The target is an arrestin-like N-terminal domain-containing protein from Planctomycetota, and the sequence here may be just one domain of it. The binder, a nanobody, sits on a face made mostly of beta strands, where hydrophobic and charged side chains lie side by side. Every structure and effect described here is a prediction, and nothing rests on binding measurements.

Target sequence: MIRLIGLQPTYMPGDSLEFEYRVANVDRGSIVAVECSVCWITEGKGTEDLGVHFFQRLAGDSLAAIDWSIAQKISCPLPVSPLSYEGQLLKISWCVRARFFLNDGTELMAQQPFYLGTVTREI

Starting nanobody: QVQLVESGGGLVQAEGSLRLSCLVSGDIGGFYYLGWYRQAPGKQREFVARIFNDDDTYYADSVRGRFTISKDNSKKTLYLQMGSLQPEDTAVYYCRLLGFFDYWGQGTQVTVSS

A model of the two together, with the target as the first chain:
């Protein structure tokens, strides 16, 4: 239903992250809000943490102006930190997420992970 | 880490009222939204109400005008005020926190007798 297009598997710090998203088989009138985010999470011993690097929410008039027959484009600069990391006790993971809220209370979501910077290949 | 605990369910006569509460515990980073869902026996879980961070609210058509969702950020509590209850409102009611991660409570039973 939601398709993320143009994402690379790996980026370097300071790169411009550019991608498109589109939706199919959804009644345009049923969409009440759309969110797009670029986030990182930590996992491991202790607390999980979430960083929101980019966030866009479309609702109301800005949502009504969208032509869903074409892909929607997002561009944002990536930071120098935190870098992706895959260790024994700590993992830092980046992803892009697009989420559509429908008037029947359901959500559609697509998520695509990516690596920022150098990633340890072996654990 | 995040836990949701519902309370306030019970048995009530038709046309009666109940107020459900959901205590949210744990550290929630980033953006998130709170909502109520319900599941009657033999049915799929269905949406009841949602409140966004800016306090904008949205309701299922079946409960609009009868139910009110609200929250108290200082008490970390989500509420559902249910009025004009009918037997078809009988269900297990679930609190949901939808952020980067999706969290559900264990549910509280609401039974409306005729």
């Amino acid at each position: 239903m939601i398709r993320l297009i143009g994402l690379q598997p790996t980026y370097m710090p300071g790169d411009s992250l550019e991608f498109e998203y589109r939706v199919a088989n959804v009644d345009r009138g049923s969409i009440v809000a759309v969110e797009c985010s670029v986030c990182w999470i930590t996992e491991g011993k202790g607390t999980e943490d979430l960083g929101v690097h980019f966030f866009q929410r479309l609702a109301g008039d800005s949502l009504a102006a969208i032509d869903w027959s074409i892909a929607q484009k997002i561009s944002c600069p990536l930071p120098v930190s935190p870098l992706s990391y895959e260790g024994q006790l700590l993992k830092i993971s980046w992803c892009v997420r697009a989420r559509f809220f429908l008037n029947d209370g359901t959500e559609l979501m697509a998520q695509q992970p990516f690596y920022l910077g150098t990633v340890t290949r072996e654990i | 880490q995040v836990q949701l605990v519902e309370s306030g369910g019970g048995l009530v006569q038709a046309e009666g009222s109940l107020r459900l509460s959901c205590l949210v515990s744990g550290d929630i980073g980033g953006f998130y939204y709170l909502g109520w869902y319900r599941q009657a026996p033999g049915k799929q879980r269905e949406f009841v109400a949602r409140i966004f961070n800016d306090d904008d609210t949205y309701y299922a058509d079946s409960v609009r005008g009868r139910f009110t969702i609200s929250k108290d950020n200082s008490k970390k509590t989500l509420y559902l005020q249910m009025g004009s209850l009918q037997p078809e409102d009988t269900a297990v009611y679930y609190c949901r926190l939808l952020g980067f991660f999706d969290y559900w409570g264990q549910g509280t039973q609401v039974t409306v007798s005729s």

Numbering is sequential along each chain and follows no antibody scheme. In the starting model, the nanobody's CDR1 lies against target Val52, Phe55 and Phe101, while CDR2 reaches target Arg57 and joins the framework around target Gly105. CDR3 runs across target Arg97 and Arg99, between Ile41 and Glu107. Note that both chains have a Phe101.

## Mutant 1: F31L+R50K+R96Y

F31L+R50K+R96Y is predicted to be severely damaging relative to the start. Originally, binder Phe31 covers target Ser37, Cys39, Val52 and Phe55, binder Arg50 hydrogen-bonds to the backbone of target Gly105, and binder Arg96 forms a salt bridge with target Glu107. The mutant cannot be placed reliably, so there are no new contacts to read, and no single change can be blamed.

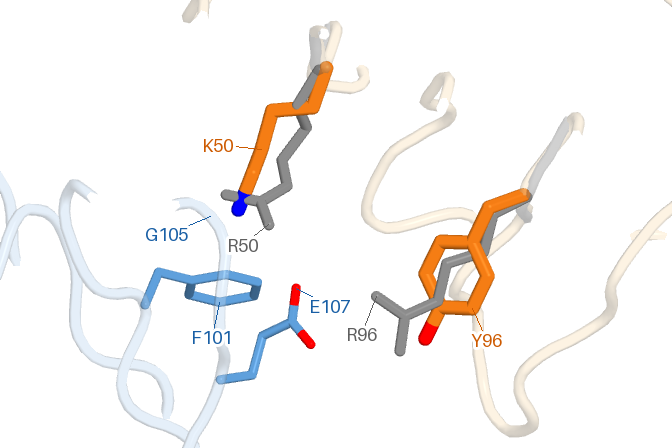
R50K and R96Y overlaid on the starting pose near target Phe101, Gly105 and Glu107, with old side chains gray, new ones orange and target residues blue. Throughout, dashed lines are the polar contacts of just the one model drawn; the text counts only contacts that most of the models share.

## Mutant 2: Y33T

The predicted effect of Y33T, in CDR1, is positive, making this the running best. Threonine touches target Phe101 as tyrosine did. Meanwhile binder Asp54 settles against target Arg57, binder Arg96 against target Glu107, and binder Gly99 gains a backbone hydrogen bond to target Arg97. The smaller side chain may let the neighboring loops sit closer.

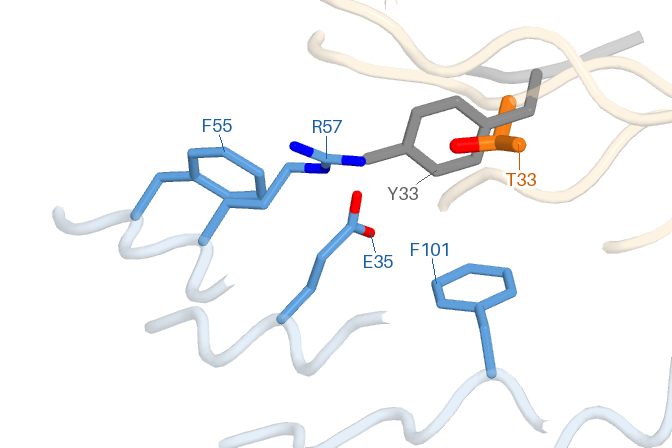
Y33T with target Glu35, Phe55, Arg57 and Phe101.

## Mutant 3: F31Y+R96L+G99T

F31Y+R96L+G99T is predicted to weaken binding greatly. Binder Tyr31 still meets target Val52 and Phe55, and binder Thr99 keeps the backbone bond to target Arg99, though not to Arg97. Target Glu107 loses its links to binder positions 96, 37 and 50, and now has the like-charged binder Asp102 nearby. That stranded carboxylate is a plausible cause, although the changes are not separated here.

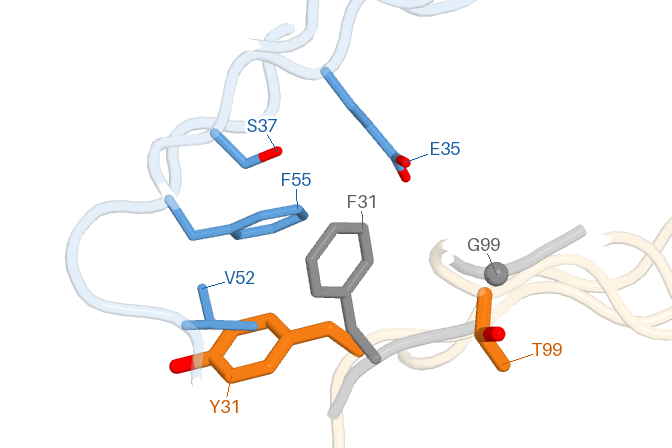
F31Y and G99T with target Glu35, Ser37, Val52 and Phe55.

## Mutant 4: R96S

On its own, R96S in CDR3 is predicted to destabilize the complex. Short, uncharged serine gives up the salt bridge to target Glu107, which again loses binder Tyr37 and Arg50 and lies near binder Asp102. The arginine seems both to pair with this glutamate and to organize its surroundings.

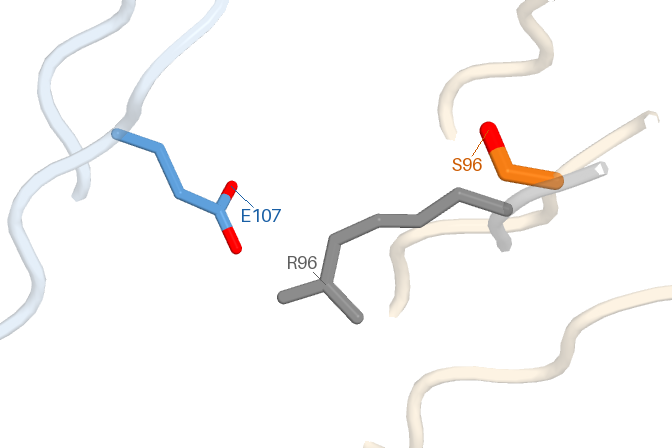
R96S with target Glu107.

## Mutant 5: D54S+Y58S+F100V

For D54S+Y58S+F100V, the predicted effect is strongly negative. In CDR2, Ser54 reduces a salt bridge with target Arg57 to a hydrogen bond, and Ser58 lets go of target Val32 and Asn103. In CDR3, Phe100 fills a site lined by target Cys39, Ile41, Leu50, Cys95 and Arg97, whereas valine rests only against Leu50, while keeping the backbone bond to Arg97. Any of these losses could contribute.

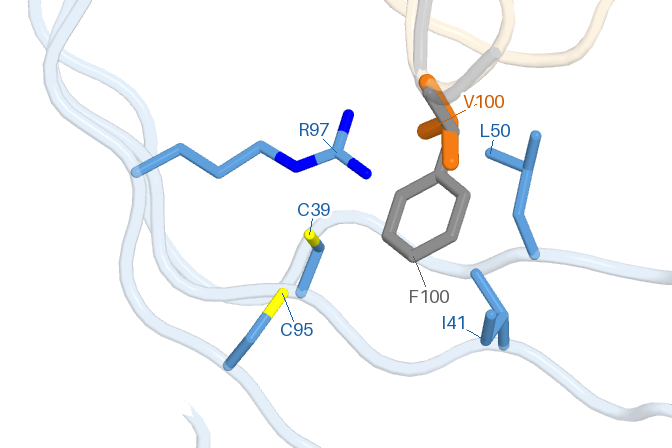
F100V with target Cys39, Ile41, Leu50, Cys95 and Arg97.

## Mutant 6: G99N

G99N is predicted to strengthen binding, and it joins Y33T in the running best. The new CDR3 side chain reaches target Leu50, and the backbone stays bonded to target Arg99. The added surface apparently outweighs the loss of the backbone bond to target Arg97 and of some contacts around target Arg57 and Glu107.

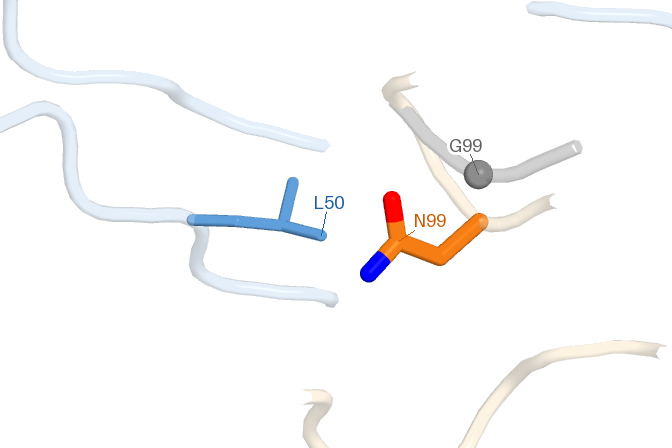
G99N with target Leu50.

## Mutant 7: D56E

D56E is predicted to be neutral and is not carried forward. Either acid at this CDR2 position forms a salt bridge with target Arg57, whose flexible side chain can presumably accommodate the extra methylene.

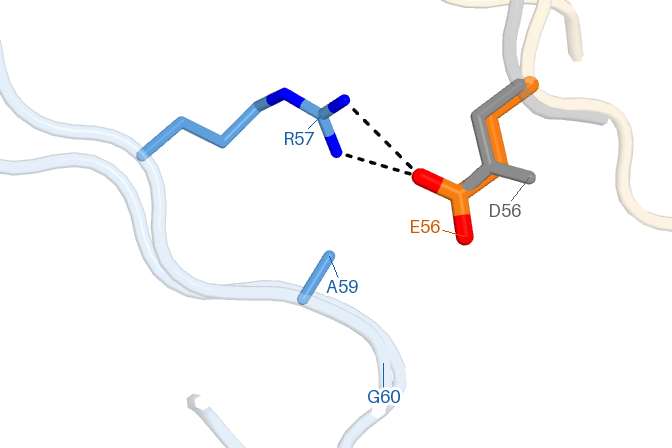
D56E with target Arg57, Ala59 and Gly60.

## Mutant 8: G30K+D54E+Y58H

Together, G30K+D54E+Y58H are predicted to be beneficial, and all enter the running best. Binder position 30 has no persistent target contact before or after, binder Glu54 loses the salt bridge to target Arg57, and binder His58 keeps tyrosine's place against target Val32 and Asn103. Nearby, binder Arg50 gains a hydrogen bond to the backbone of target Leu102, and binder Phe52 trades target Ala33 and Phe101 for Phe55. CDR2 may be better seated, but the contacts do not reveal which change helps.

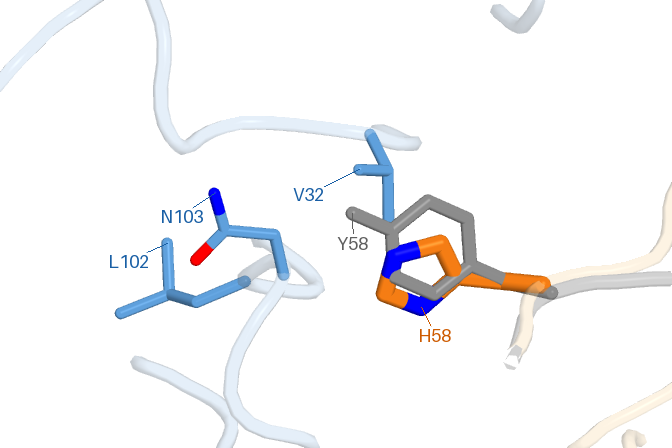
Y58H with target Val32, Leu102 and Asn103.

## Mutant 9: L98K

L98K is predicted to be highly deleterious. Leucine at this CDR3 position nestles among target Arg99, Phe101 and Glu107. Lysine gains a salt bridge to Glu107 but brings its charge close to Arg99, and neither it nor binder Thr33 touches target Phe101. Repulsion and lost hydrophobic contact probably cost more than the ion pair returns.

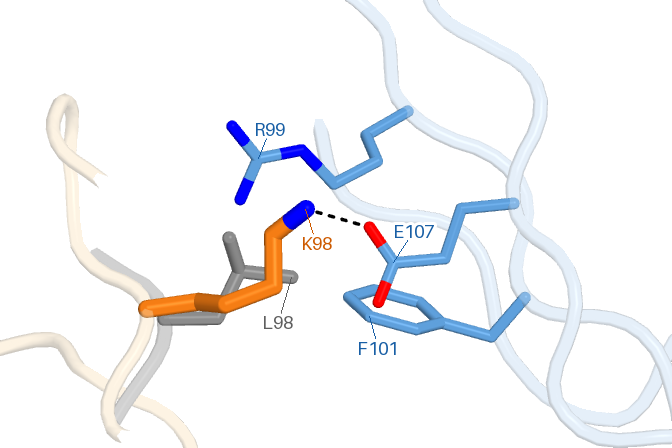
L98K with target Arg99, Phe101 and Glu107.

## Mutant 10: T33W

T33W is predicted to destabilize the complex markedly. Tryptophan keeps the contact with target Phe101 and also reaches Glu107, but binder Leu98 comes off that phenylalanine, and framework Tyr37 and Phe47 lose their holds on target Gly105 and Asp104, respectively. As with the original tyrosine, bulk here seems to keep neighbors away from the target.

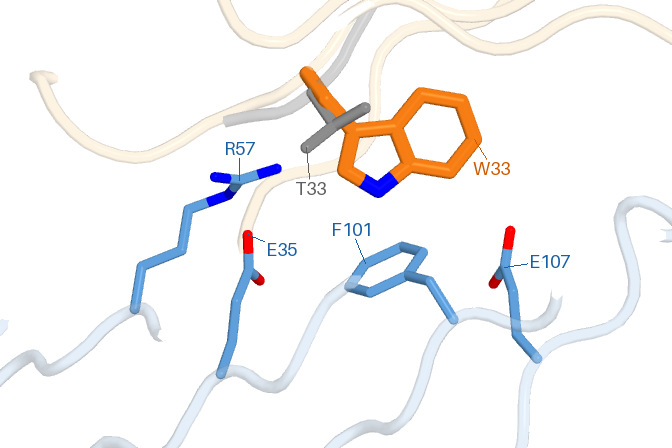
T33W with target Glu35, Arg57, Phe101 and Glu107.

## Mutant 11: F100G

F100G has a negative predicted effect. The backbone bond to target Arg97 survives, but the largely hydrophobic site around target Cys39, Ile41, Leu50 and Cys95 is vacated. Binder Asn99 also loses its backbone bond to target Arg99, suggesting that the ring helps hold CDR3 in place.

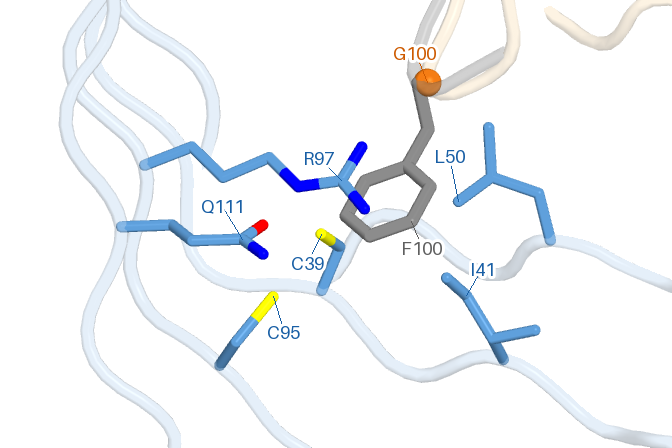
F100G with target Cys39, Ile41, Leu50, Cys95, Arg97 and Gln111.

## Mutant 12: F31Y

F31Y is predicted to be tolerated, with no real gain, so the running best keeps phenylalanine. Both rings lie against target Val52 and Phe55, and the hydroxyl adds no evident contact. This suggests that the damage in mutant 3 comes from its other changes, although the background differs.

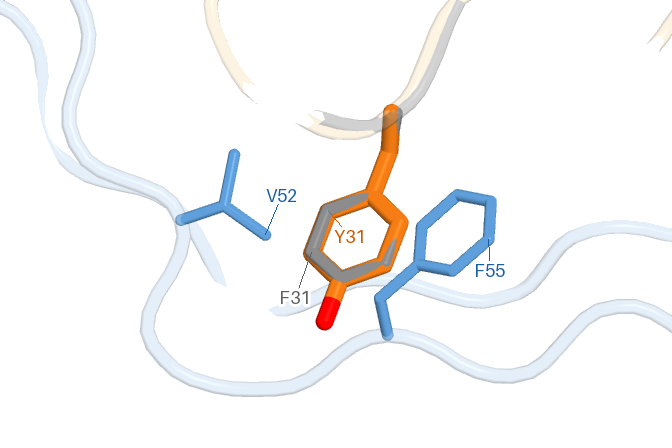
F31Y with target Val52 and Phe55.

## Mutant 13: R50P

R50P is predicted to weaken binding sharply. In the running best, this CDR2 arginine lies against target Phe101 and hydrogen-bonds to the backbone of target Leu102. Proline has neither that reach nor a donor group and may distort the binder's strand, but the modelled complex is too uncertain to inspect.

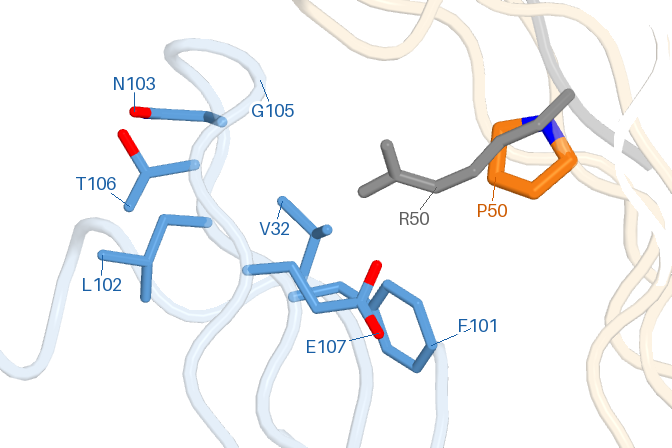
R50P with target Val32, Phe101, Leu102 and Gly105.

## Mutant 14: F101V

The predicted effect of F101V is negative. The binder's own Phe101, in CDR3, leans on target Ile41 and Glu48. Valine makes no lasting contact, so hydrophobicity without the ring's reach appears insufficient.

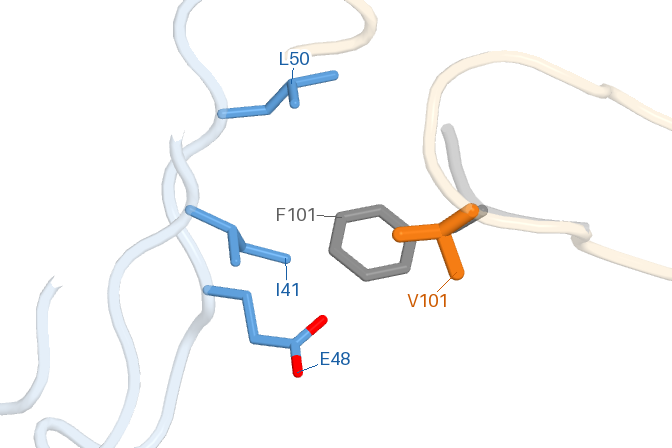
F101V with target Ile41, Glu48 and Leu50.

## Mutant 15: L98V

L98V is predicted to be damaging. Valine still touches target Arg99 but falls short of Phe101 and Glu107. Binder Thr33, Tyr37 and Asn99 also lose contacts, and binder Arg96 ends up near the like charge of target Arg99. Taken with L98K, this suggests that the position needs both leucine's length and its nonpolar tip.

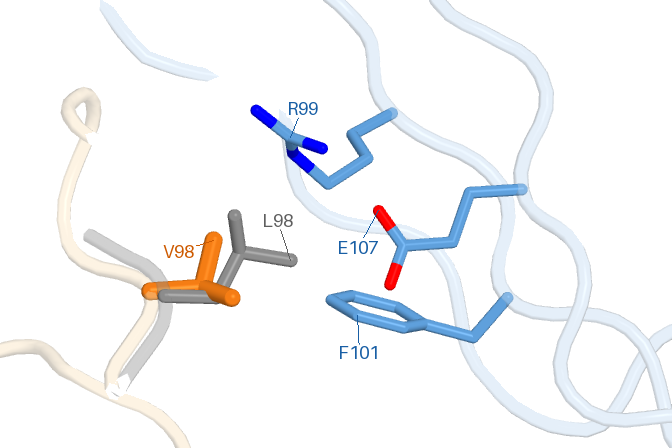
L98V with target Arg99, Phe101 and Glu107.

## Mutant 16: R50G

R50G is predicted to be strongly deleterious. Glycine removes the side chain that meets target Phe101 and Leu102, and again no trustworthy arrangement emerges. Since flexible glycine and rigid proline fare alike, losing the arginine is the simplest shared explanation.

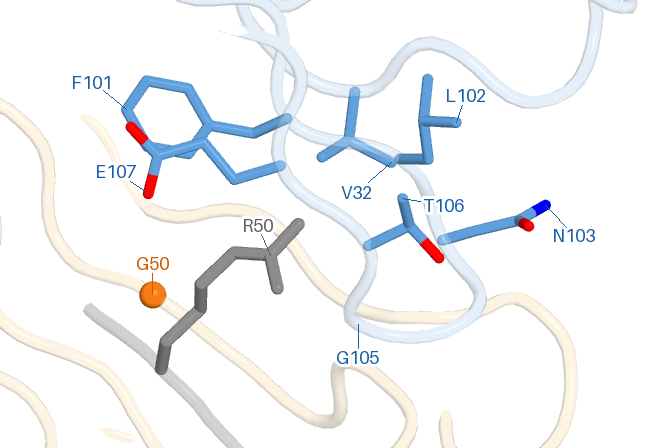
R50G with target Val32, Phe101, Leu102 and Gly105.

## Mutant 17: R96P+L98M+F100I

R96P+L98M+F100I is predicted to destabilize the complex severely. Within CDR3, Pro96 abandons target Glu107, Met98 keeps Glu107 and makes a backbone bond to target Arg99 but misses target Phe101, and Ile100 retains only target Leu50. The nanobody shifts, gaining contacts such as binder Thr33 with target Glu35 while loosening around target Val52, Asp104 and Gly105. With so much movement, the blame cannot be divided.

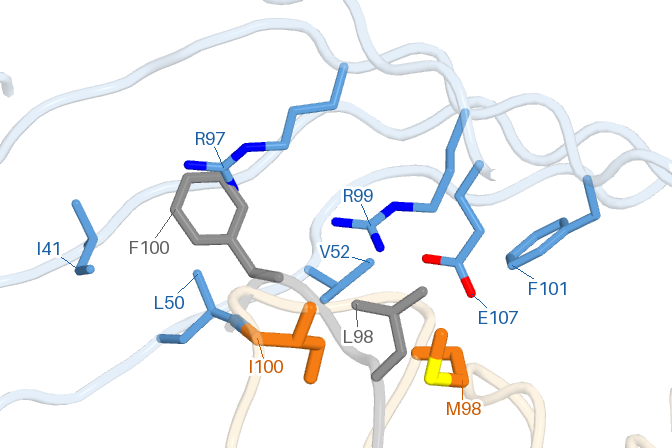
F100I and L98M with target Ile41, Leu50, Arg97, Arg99, Phe101 and Glu107.

## Mutant 18: R96S

Repeated on the current running best, R96S is again predicted to weaken binding. The salt bridge to target Glu107 disappears, along with contacts from binder Thr33, Tyr37 and Leu98. A new hydrogen bond from binder His58 to the backbone of target Asn103 apparently does not compensate.

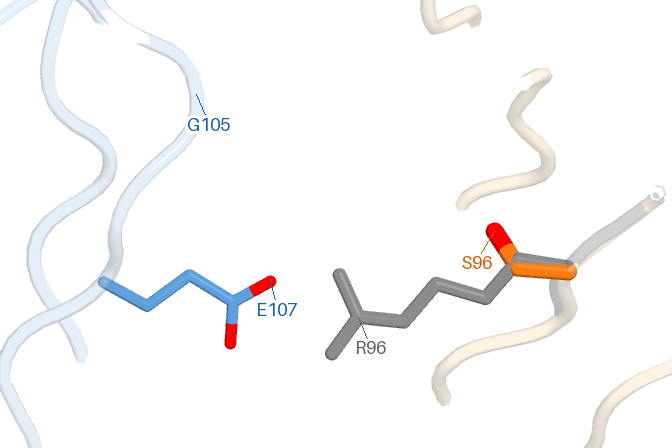
R96S with target Gly105 and Glu107.

## Mutant 19: R96Q

With R96Q, the predicted effect is negative. Glutamine only grazes target Glu107. Binder His58 gains the bond to target Asn103, but binder Thr33, Arg50 and Leu98 lose contacts with target Phe101, Leu102 and Glu107, respectively. Polarity alone seems no substitute for arginine's charge and length.

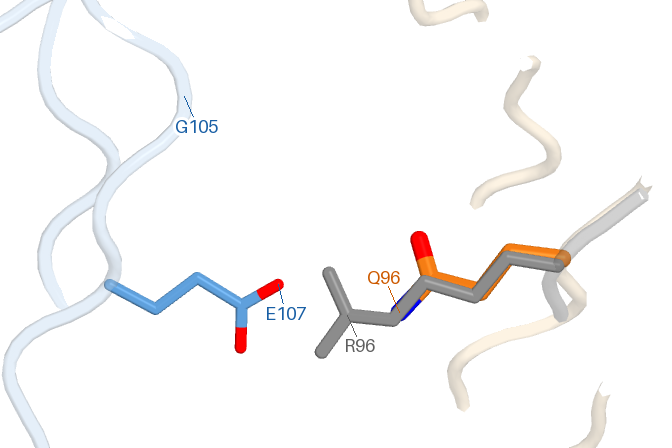
R96Q with target Gly105 and Glu107.

## The final design

The best design overall is mutant 8, which carries G30K+Y33T+D54E+Y58H+G99N relative to the start. Its interface is modelled with confidence, and the combined changes are predicted to be strongly advantageous.

Final sequence: QVQLVESGGGLVQAEGSLRLSCLVSGDIGKFYTLGWYRQAPGKQREFVARIFNEDDTHYADSVRGRFTISKDNSKKTLYLQMGSLQPEDTAVYYCRLLNFFDYWGQGTQVTVSS

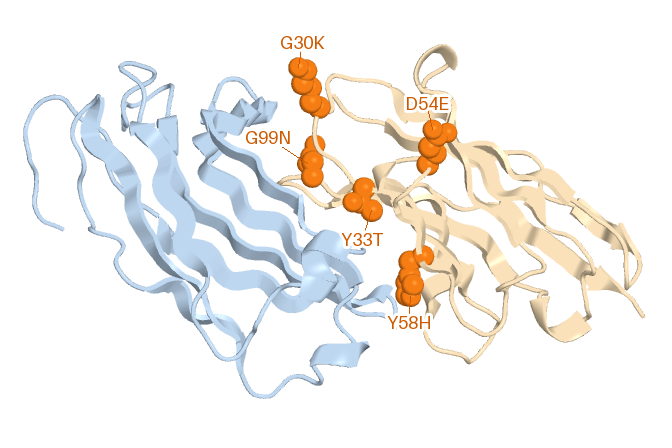
The whole final complex, with the target pale blue, the binder pale orange and the side chains that differ from the start as orange spheres.

## What this target wants from a binder

The predictions favor a CDR3 that combines a positive charge with well-fitted hydrophobic side chains: arginine at 96 for target Glu107, leucine at 98 between target Arg99 and Phe101, phenylalanine at 100 in the site around target Cys39, Ile41 and Leu50, and another at 101 against target Ile41 and Glu48. Asparagine at 99 is preferred to glycine. In CDR2, they strongly favor keeping Arg50 against target Phe101 and the Leu102 backbone.

Around this core, the models prefer a small residue such as threonine at binder position 33, and accept phenylalanine or tyrosine at 31 and either acid at 56. Binder Lys30, Glu54 and His58 are supported only as a set. The predictions argue against bulky rings at 33, lysine or a shorter side chain at 98, losing the arginine at 50 or 96, and trimming the aromatic side chains at 100 and 101.